# Nanobody edits at the CheW interface

The target was the chemotaxis protein CheW from Spirochaetota.

Target sequence: MSTDAENQYVAFKLGNEEYGVKILSVQEIYSLPVLTRIPNTPPFIKGVINLRGDVIPIIDLRTKFNMEHQETGKNSVIIVAKTGAEEKNLKTIGMVVDTVSDVLTFSRDNIQDMPEFSSGINTRYIEKMGKIGDRLVILLNLEKLLSLEELTQIDSISRK

Starting nanobody, numbered sequentially along the chain: QVQLQESGGGLVQPGGSLRLSCAASGSISDFLIMGWYRQAPGKQREQVATIFSGGITLYADSVKGRFTISRDNAKNTVYLQMNSLKPEDTAVYYCNALPSRSSYRGGQSWGQGTQVTVSS

Computed backbone of the complex, before any changes:
């Protein structure tokens, strides 16, 4: 018994920055499939997929984070995960990322709060970072990734 | 409980090859990840190679281009092909699996380990 899944994260890249999400929130990770676009959705909604009969909204994290657009590589990946604050209200979403880079373990010795300079736009879901050697990994809080309004919009898209 | 059983370890000369196998007692399609970790004497266990349910693979930088992870769902087996072995690859290699969240029960499963020794 050497690795505790509660402390594990899937690390991924968006541009030059590395991010992580808790592995226990992740359901699937696979190559970017053909997406179905849905008109009149928020800009960060890239489209939807059919996953075993469920309609799963796919979120463009670059747009959500107000990052500069860059061409997605052939290694682009969808991370399917649960998001939301309450177990009864968890929503299944997909997140498009540039690539998955690692599976990492962080303990209290190598996790710290984000500095105050990160109080820029849309940073409430970026509360911690992990450090391994010279690597800094921004740890996303999936519970706070989407606002209540955004979760309602997602629910209307995913309703079956 | 899912049980994992490694095989294929042994003593090999530098530059040689080995293929490790990890047989699972249940369907490997039920796992989010399967993979290989290794632990050298006096060191912490480190990730070597990972394969996700969707087929995406990850490798430690120290083994990229030399090691290949693969799986055979019909045989419920994950493989690690290790080529161009170096003395620093000497370790006990552990197979590991984590079930998907929709079928989560009891956390990660680990094998007993198989010794790989690269020595002249």
């Amino acid at each position: 018994m050497s690795t505790d899944a509660e402390n594990q994260y899937v690390a991924f890249k968006l541009g030059n920055e590395e991010y992580g999400v808790k592995i226990l929130s992740v359901q699937e990770i696979y190559s970017l499939p053909v997406l179905t676009r849905i008109p009149n959705t928020p800009p960060f909604i890239k489209g939807v997929i059919n996953l075993r009969g469920d309609v799963i909204p796919i979120i463009d994290l670059r747009t959500k984070f107000n990052m500069e657009h860059q061409e997605t590589g052939k290694n682009s990946v969808i991370i399917v995960a649960k998001t939301g604050a309450e177990e009864k209200n968890l929503k299944t979403i997909g997140m498009v990322v540039d690539t998955v880079s690692d599976v990492l373990t962080f303990s209290r010795d190598n996790i710290q709060d984000m500095p105050e300079f990160s109080s820029g736009i849309n940073t409430r879901y970026i509360e911690k970072m992990g450090k391994i050697g010279d690597r800094l990994v921004i740890l996303l809080n999936l519970e706070k990734l989407l606002s209540l309004e955004e979760l309602t919009q997602i629910d209307s898209i995913s309703r079956k | 409980q899912v049980q994992l059983q490694e095989s294929g370890g042994g003593l090999v000369q530098p530059g040689g090859s080995l293929r490790l196998s990890c047989a699972a007692s249940g369907s490997i399609s039920d796992f989010l990840i399967m993979g290989w970790y290794r632990q050298a004497p006096g060191k912490q266990r480190e990730q070597v190679a990972t394969i996700f349910s969707g087929g995406i693979t990850l490798y430690a930088d120290s083994v990229k281009g030399r090691f290949t992870i693969s799986r055979d769902n019909a045989k419920n087996t994950v493989y690690l092909q290790m080529n161009s072995l170096k003395p620093e690859d000497t370790a006990v290699y552990y197979c590991n699996a984590l079930p998907s969240r929709s079928s989560y029960r009891g956390g990660q499963s680990w094998g007993q380990g198989t010794q790989v020794t690269v020595s002249s």

No experimental measurements were used, and all structures and binding effects are computational predictions.

## 1. I56Y and Q108S

The mutant combining I56Y in CDR2 with Q108S in CDR3 scored above the starting design and became the current lead. Ile56 had packed against target Ile29, Tyr30, Ser31 and Val77. Tyrosine gave up Tyr30, but reached target Val100 and hydrogen-bonded to its backbone and to Thr99. The shorter Ser108 lost glutamine's hydrogen bond to target Gln8, and binder Gly54 lost its backbone bond to Ile29. Tyrosine's combination of a ring and a polar hydroxyl plausibly supplied the gain, although neither edit was tested alone.

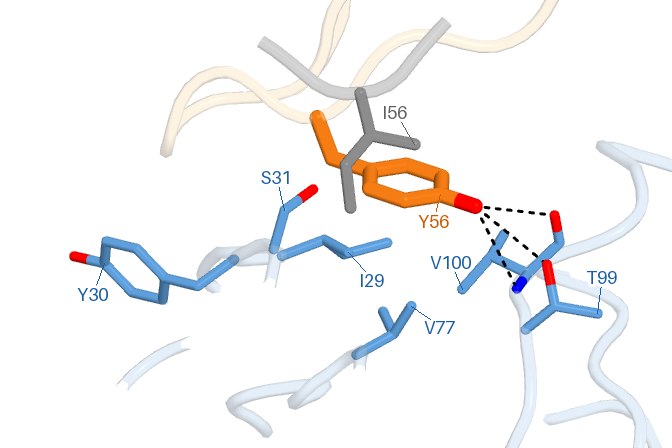
I56Y near target Ile29, Val77, Thr99 and Val100, with the old side chain gray, the new one orange and target residues blue. Each close-up shows one of several predicted models, with close polar atoms joined by dashes; some don't hold up in repeat predictions, and the text doesn't count them.

## 2. L58Y and R101W

Together, L58Y in CDR2 and R101W in CDR3 were predicted to be very harmful, and both were dropped. Leu58 had rested on target Val100, Ser101 and Asp102, while binder Arg101 had formed a salt bridge with target Glu87 and a hydrogen bond to the Leu24 backbone. The mutant could not be placed reliably on CheW. Tryptophan cannot form a salt bridge, but the added bulk at position 58 may also have mattered.

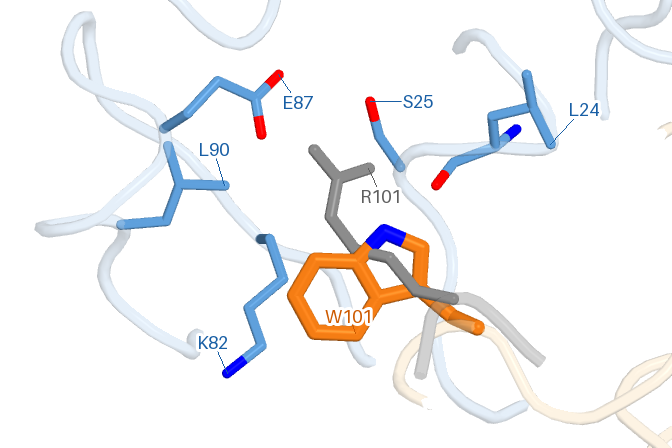
R101W, overlaid on the earlier design's pose, near target Leu24, Lys82 and Glu87.

## 3. F52M and G106D

The mutant carrying F52M in CDR2 and G106D in CDR3 scored far below the current lead and was discarded. Phe52 had covered target Ile29 and Val103, whereas Gly106 had only grazed target Thr3. The docking was too uncertain to assign new contacts. Either replacing a rigid ring with flexible methionine or putting a charged side chain in the loop could have been responsible.

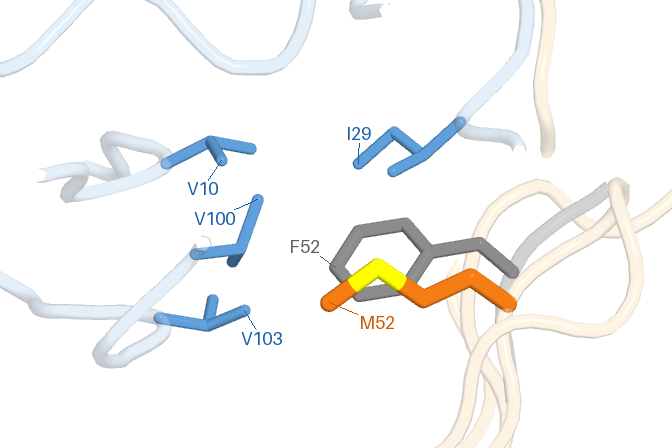
F52M near target Val10, Ile29, Val100 and Val103.

## 4. S53R

The CDR2 edit S53R was computed to be strongly favorable and entered the current lead. Like serine, arginine packed against target Glu28 and made a backbone hydrogen bond with Ile29. Elsewhere, binder Phe52 gained contact with target Val10, and binder Tyr56 formed a backbone bond with Ile29, suggesting a better-seated loop. The positive charge might suit Glu28, but no salt bridge appeared, and the similarly charged target Arg52 lay close by. The contacts at position 53 therefore did not explain the size of the gain.

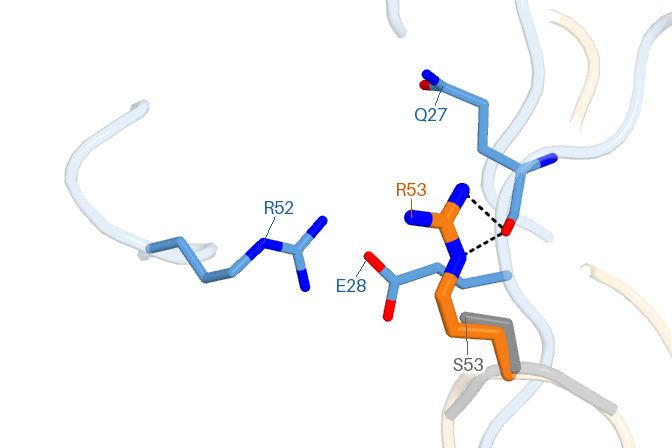
S53R near target Gln27, Glu28 and Arg52.

## 5. L98I

The predicted effect of L98I in CDR3 was negative, so leucine was retained. Leu98 had packed against target Ala5 and Ile23, whereas isoleucine only brushed these residues and Gln8. Isoleucine branches closer to the backbone and probably filled this spot less well. New contacts from binder Leu58 to target Ser101 and from binder Tyr104 to target Glu6 did not compensate.

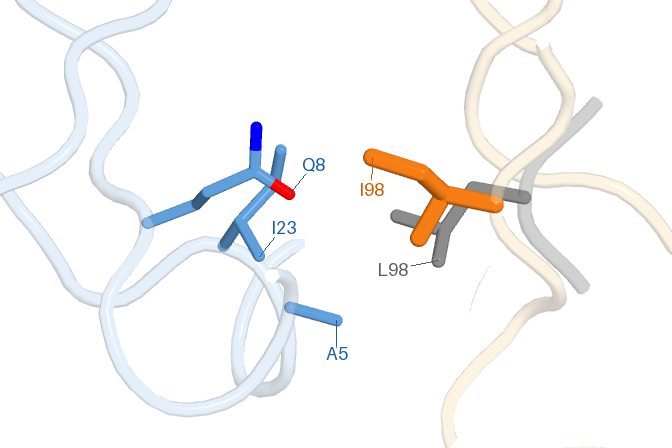
L98I near target Ala5, Gln8 and Ile23.

## 6. G55A

G55A in CDR2 was predicted to be harmless, scoring about level with the current lead, and was not adopted. Glycine and alanine both made only marginal contact with target Ile29. The loop apparently had room for a methyl group but drew no benefit from it.

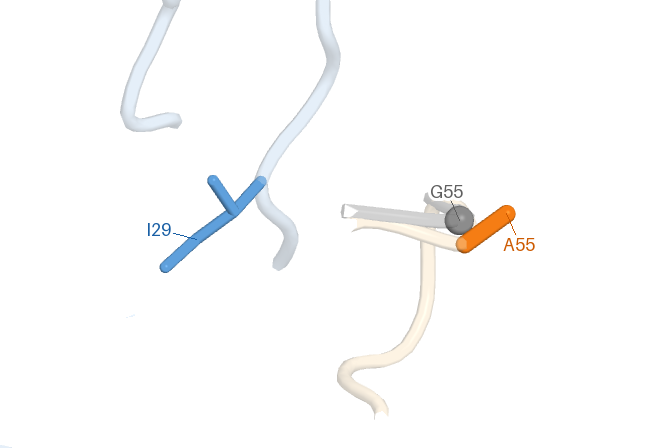
G55A beside target Ile29.

## 7. G54D

With G54D in CDR2, the mutant scored far below the current lead, and glycine stayed. Gly54 had lightly touched target Glu28, Ile29 and Tyr30. Aspartate packed on Tyr30 and hydrogen-bonded to both the side chain and backbone of target Ser31, but the nanobody shifted. Binder Leu32 and Ile33 lost target Ile23, and binder Phe52 lost Val10. The new polar bonds seem to have come at the expense of more valuable hydrophobic packing.

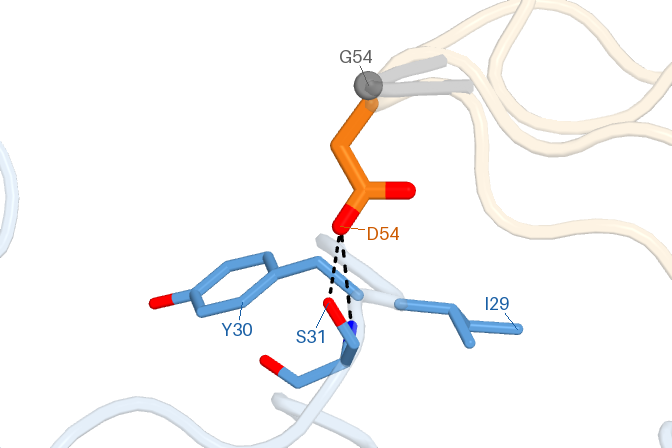
G54D near target Ile29, Tyr30 and Ser31, with the old binder overlaid on the new pose.

## 8. L98A

Shortening the CDR3 side chain with L98A was computed to be unfavorable, and the edit was dropped. Alanine made no persistent contact where leucine had reached target Ala5 and Ile23. Neighboring packing also rearranged: binder Ile33 gained target Val103, while binder Phe52 traded Val10 for Val100. Together with L98I, this suggested that leucine's reach toward Ile23 was useful.

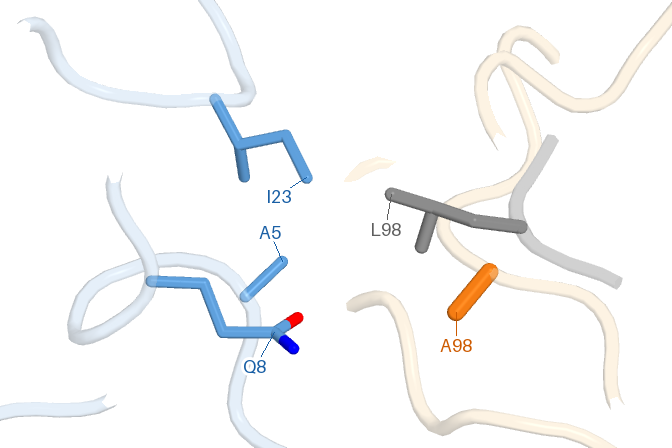
L98A near target Ala5, Gln8 and Ile23.

## 9. L58E

L58E in CDR2 had a strongly negative predicted effect and was not kept. Leucine had packed against target Val100 and Asp102, but glutamate merely skimmed Val100 and Ser101. Binder Tyr56 also lost its hydrogen bonds to Thr99 and Val100, and new backbone bonds from CDR3 to target Thr3 did not make up the loss. A carboxylate was probably a poor match for a surface formed by a valine and another acidic residue.

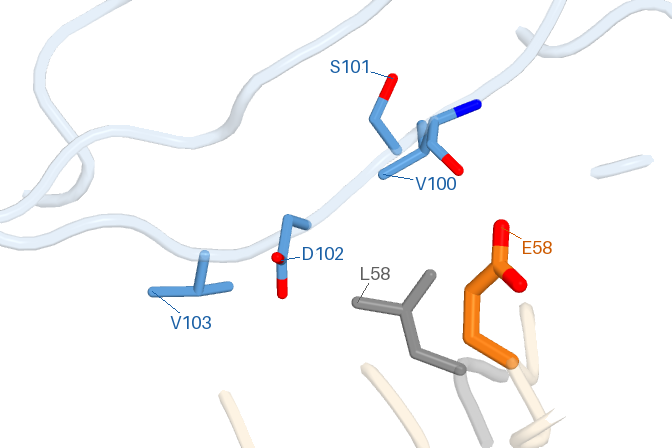
L58E near target Val100, Ser101, Asp102 and Val103.

## 10. F52Y and Y104M

Pairing F52Y in CDR2 with Y104M in CDR3 was predicted to be very harmful, leaving the current lead unchanged. Of phenylalanine's target partners, Val10, Ile29 and Val103, Tyr52 kept only Ile29. Met104 held target Leu24 but lost Ala5. Binder Tyr56 also lost its bond to target Thr99, and Leu58 lost its packing on Val100. A hydroxyl may fit poorly in the hydrophobic patch around position 52, though the two edits were not separated.

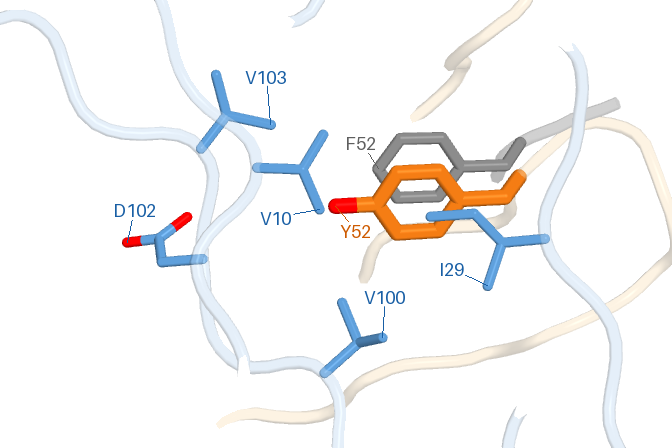
F52Y near target Val10, Ile29, Val100 and Val103.

## 11. F52W, R53S, G54F and L58I

The CDR2 mutant carrying F52W, R53S, G54F and L58I scored far below the current lead and was set aside. Trp52 kept target Val10 and Ile29, and Phe54 spread over Ile29, Val77 and nearby residues where glycine had made little contact. However, Ser53 lacked arginine's backbone bond to Ile29, and Ile58 packed only on target Ser101. The nanobody moved, pulling binder Leu32 away from target Ile23, Val26 and Gln27. The larger rings may have displaced it, but the mutant also reversed the favorable S53R edit.

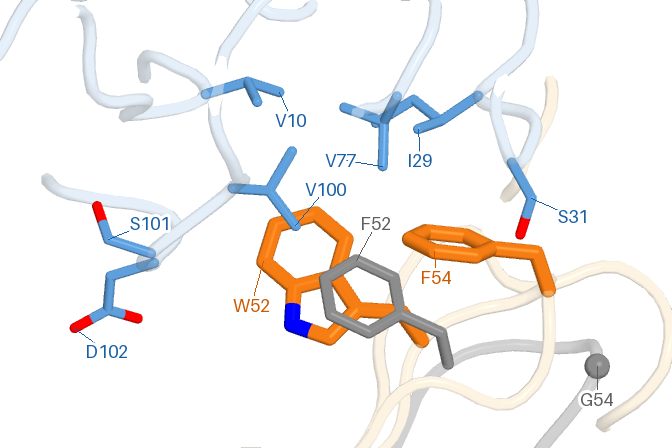
F52W and G54F near target Val10, Ile29, Val77 and Val100, with the old binder overlaid on the new pose.

## 12. L58F and S108G

L58F in CDR2 with S108G in CDR3 was computed to be unfavorable, and neither edit was carried forward. Phenylalanine kept leucine's contacts with target Val100 and Asp102 and added Ser101 and Val103. Glycine lost only serine's faint contact with target Met1. These contacts did not account for the decline, but they showed that broader packing did not guarantee a better prediction.

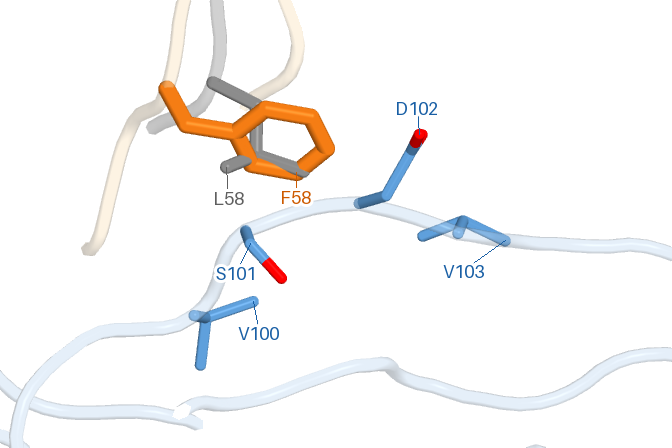
L58F near target Val100, Ser101, Asp102 and Val103.

## 13. F52T, R53Y, G54Y and G107S

The predicted effect of F52T, R53Y and G54Y in CDR2, together with G107S in CDR3, was strongly negative, so the current lead stood. Thr52 hydrogen-bonded to target Glu28 and kept Ile29, but lost Val10 and Val103. Tyr53 gave up the backbone bond to Ile29, and both new tyrosines engaged target Arg52. Position 107 remained peripheral. The nanobody shifted, and binder Leu32 and Ile33 lost target Ile23. As with G54D, new polar contacts apparently could not replace the hydrophobic ones.

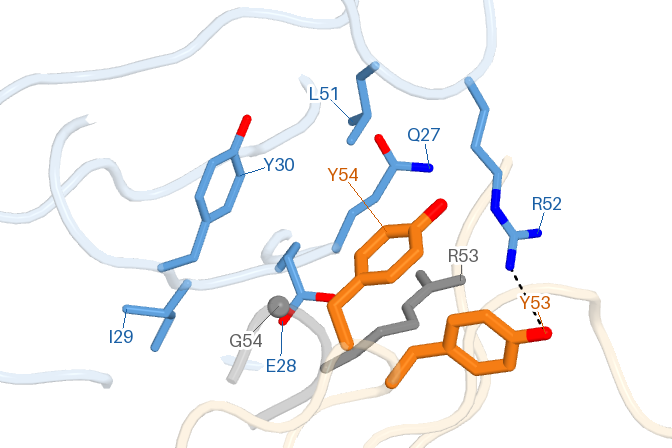
R53Y and G54Y near target Glu28, Ile29, Leu51 and Arg52.

## 14. F31L, L98I, S100L and S102E

Combining F31L in CDR1 with L98I, S100L and S102E in CDR3 was predicted to be helpful, and all four edits entered the current lead. Neither replaced serine had made lasting contact with CheW. Binder Leu100 now packed against target Gln27, and binder Glu102 hydrogen-bonded to it. Binder Tyr104 and Ser108 also gained hydrogen bonds to target Asp4 and Thr3, respectively. Position 31 stayed off the interface, and Ile98 again touched it only lightly. Because L98I had been unfavorable alone, the contacts with Gln27 were a likelier source of the gain, although no edit was isolated as the cause.

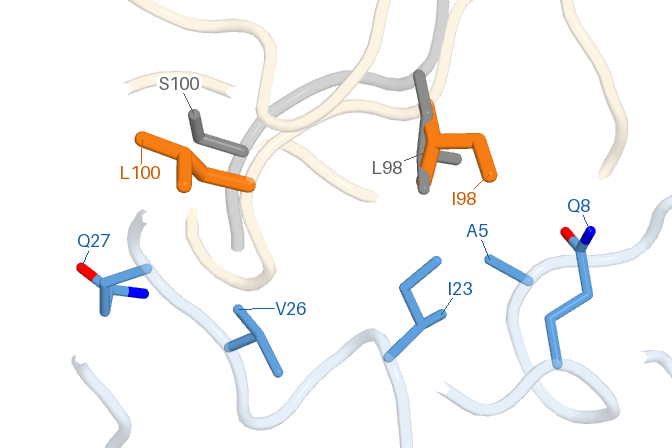
L98I and S100L near target Ala5, Ile23, Val26 and Gln27.

## 15. L100Y

The CDR3 mutant L100Y scored far below the current lead, so leucine was kept. Tyrosine still packed against target Gln27, and binder Glu102 gained a salt bridge with target Lys82. However, binder Arg53 lost a hydrogen bond to the Gln27 backbone, and binder Tyr104 lost its bond to target Asp4. The larger ring may have disturbed the surrounding loops.

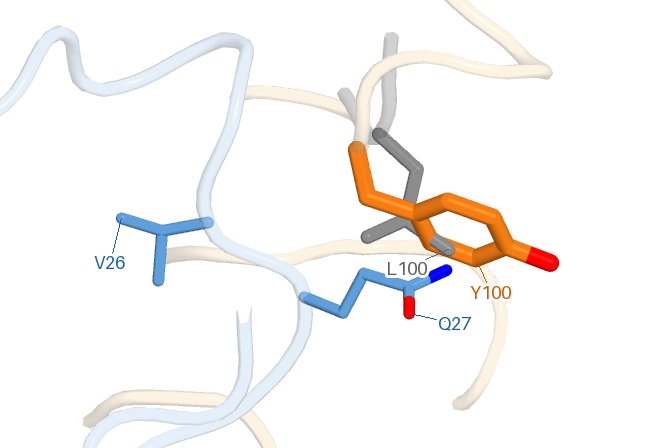
L100Y near target Val26 and Gln27.

## Final design and target preferences

The best design was mutant 14, which carried F31L, S53R, I56Y, L98I, S100L, S102E and Q108S. It scored far above the starting nanobody, and its interface was predicted with confidence.

Final sequence: QVQLQESGGGLVQPGGSLRLSCAASGSISDLLIMGWYRQAPGKQREQVATIFRGGYTLYADSVKGRFTISRDNAKNTVYLQMNSLKPEDTAVYYCNAIPLRESYRGGSSWGQGTQVTVSS

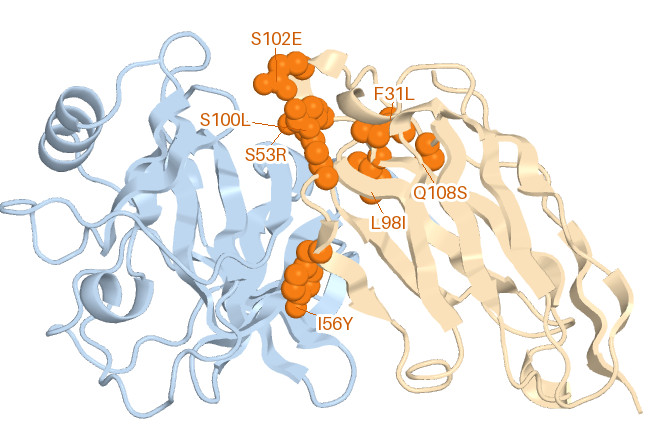
The final complex, with CheW pale blue, the nanobody pale orange and side chains that differ from the start as orange spheres.

The predictions favored a hydrophobic center, with binder Leu32 and Ile33 on target Ile23, binder Phe52 on target Val10, Ile29 and Val103, and binder Leu58 on target Val100. In CDR2, they favored arginine at 53, glycine at 54, and a tyrosine at 56 that both packed and hydrogen-bonded. In the best design's CDR3, Leu100 and Glu102 engaged target Gln27, Arg101 paired with target Glu87, and Tyr104 lay against target Ala5 and Leu24. Leucine was preferred at binder position 98 in single edits, although the best design carried isoleucine.

The predictions argued against an acidic residue at binder position 54 or 58 and against tyrosine at 100. Every mutant that replaced Phe52 or put a ring at 54 or 58 also scored below the lead, though always alongside other edits. Overall, they favored adding contacts at the rim while preserving the hydrophobic packing and the backbone bonds to target Ile29.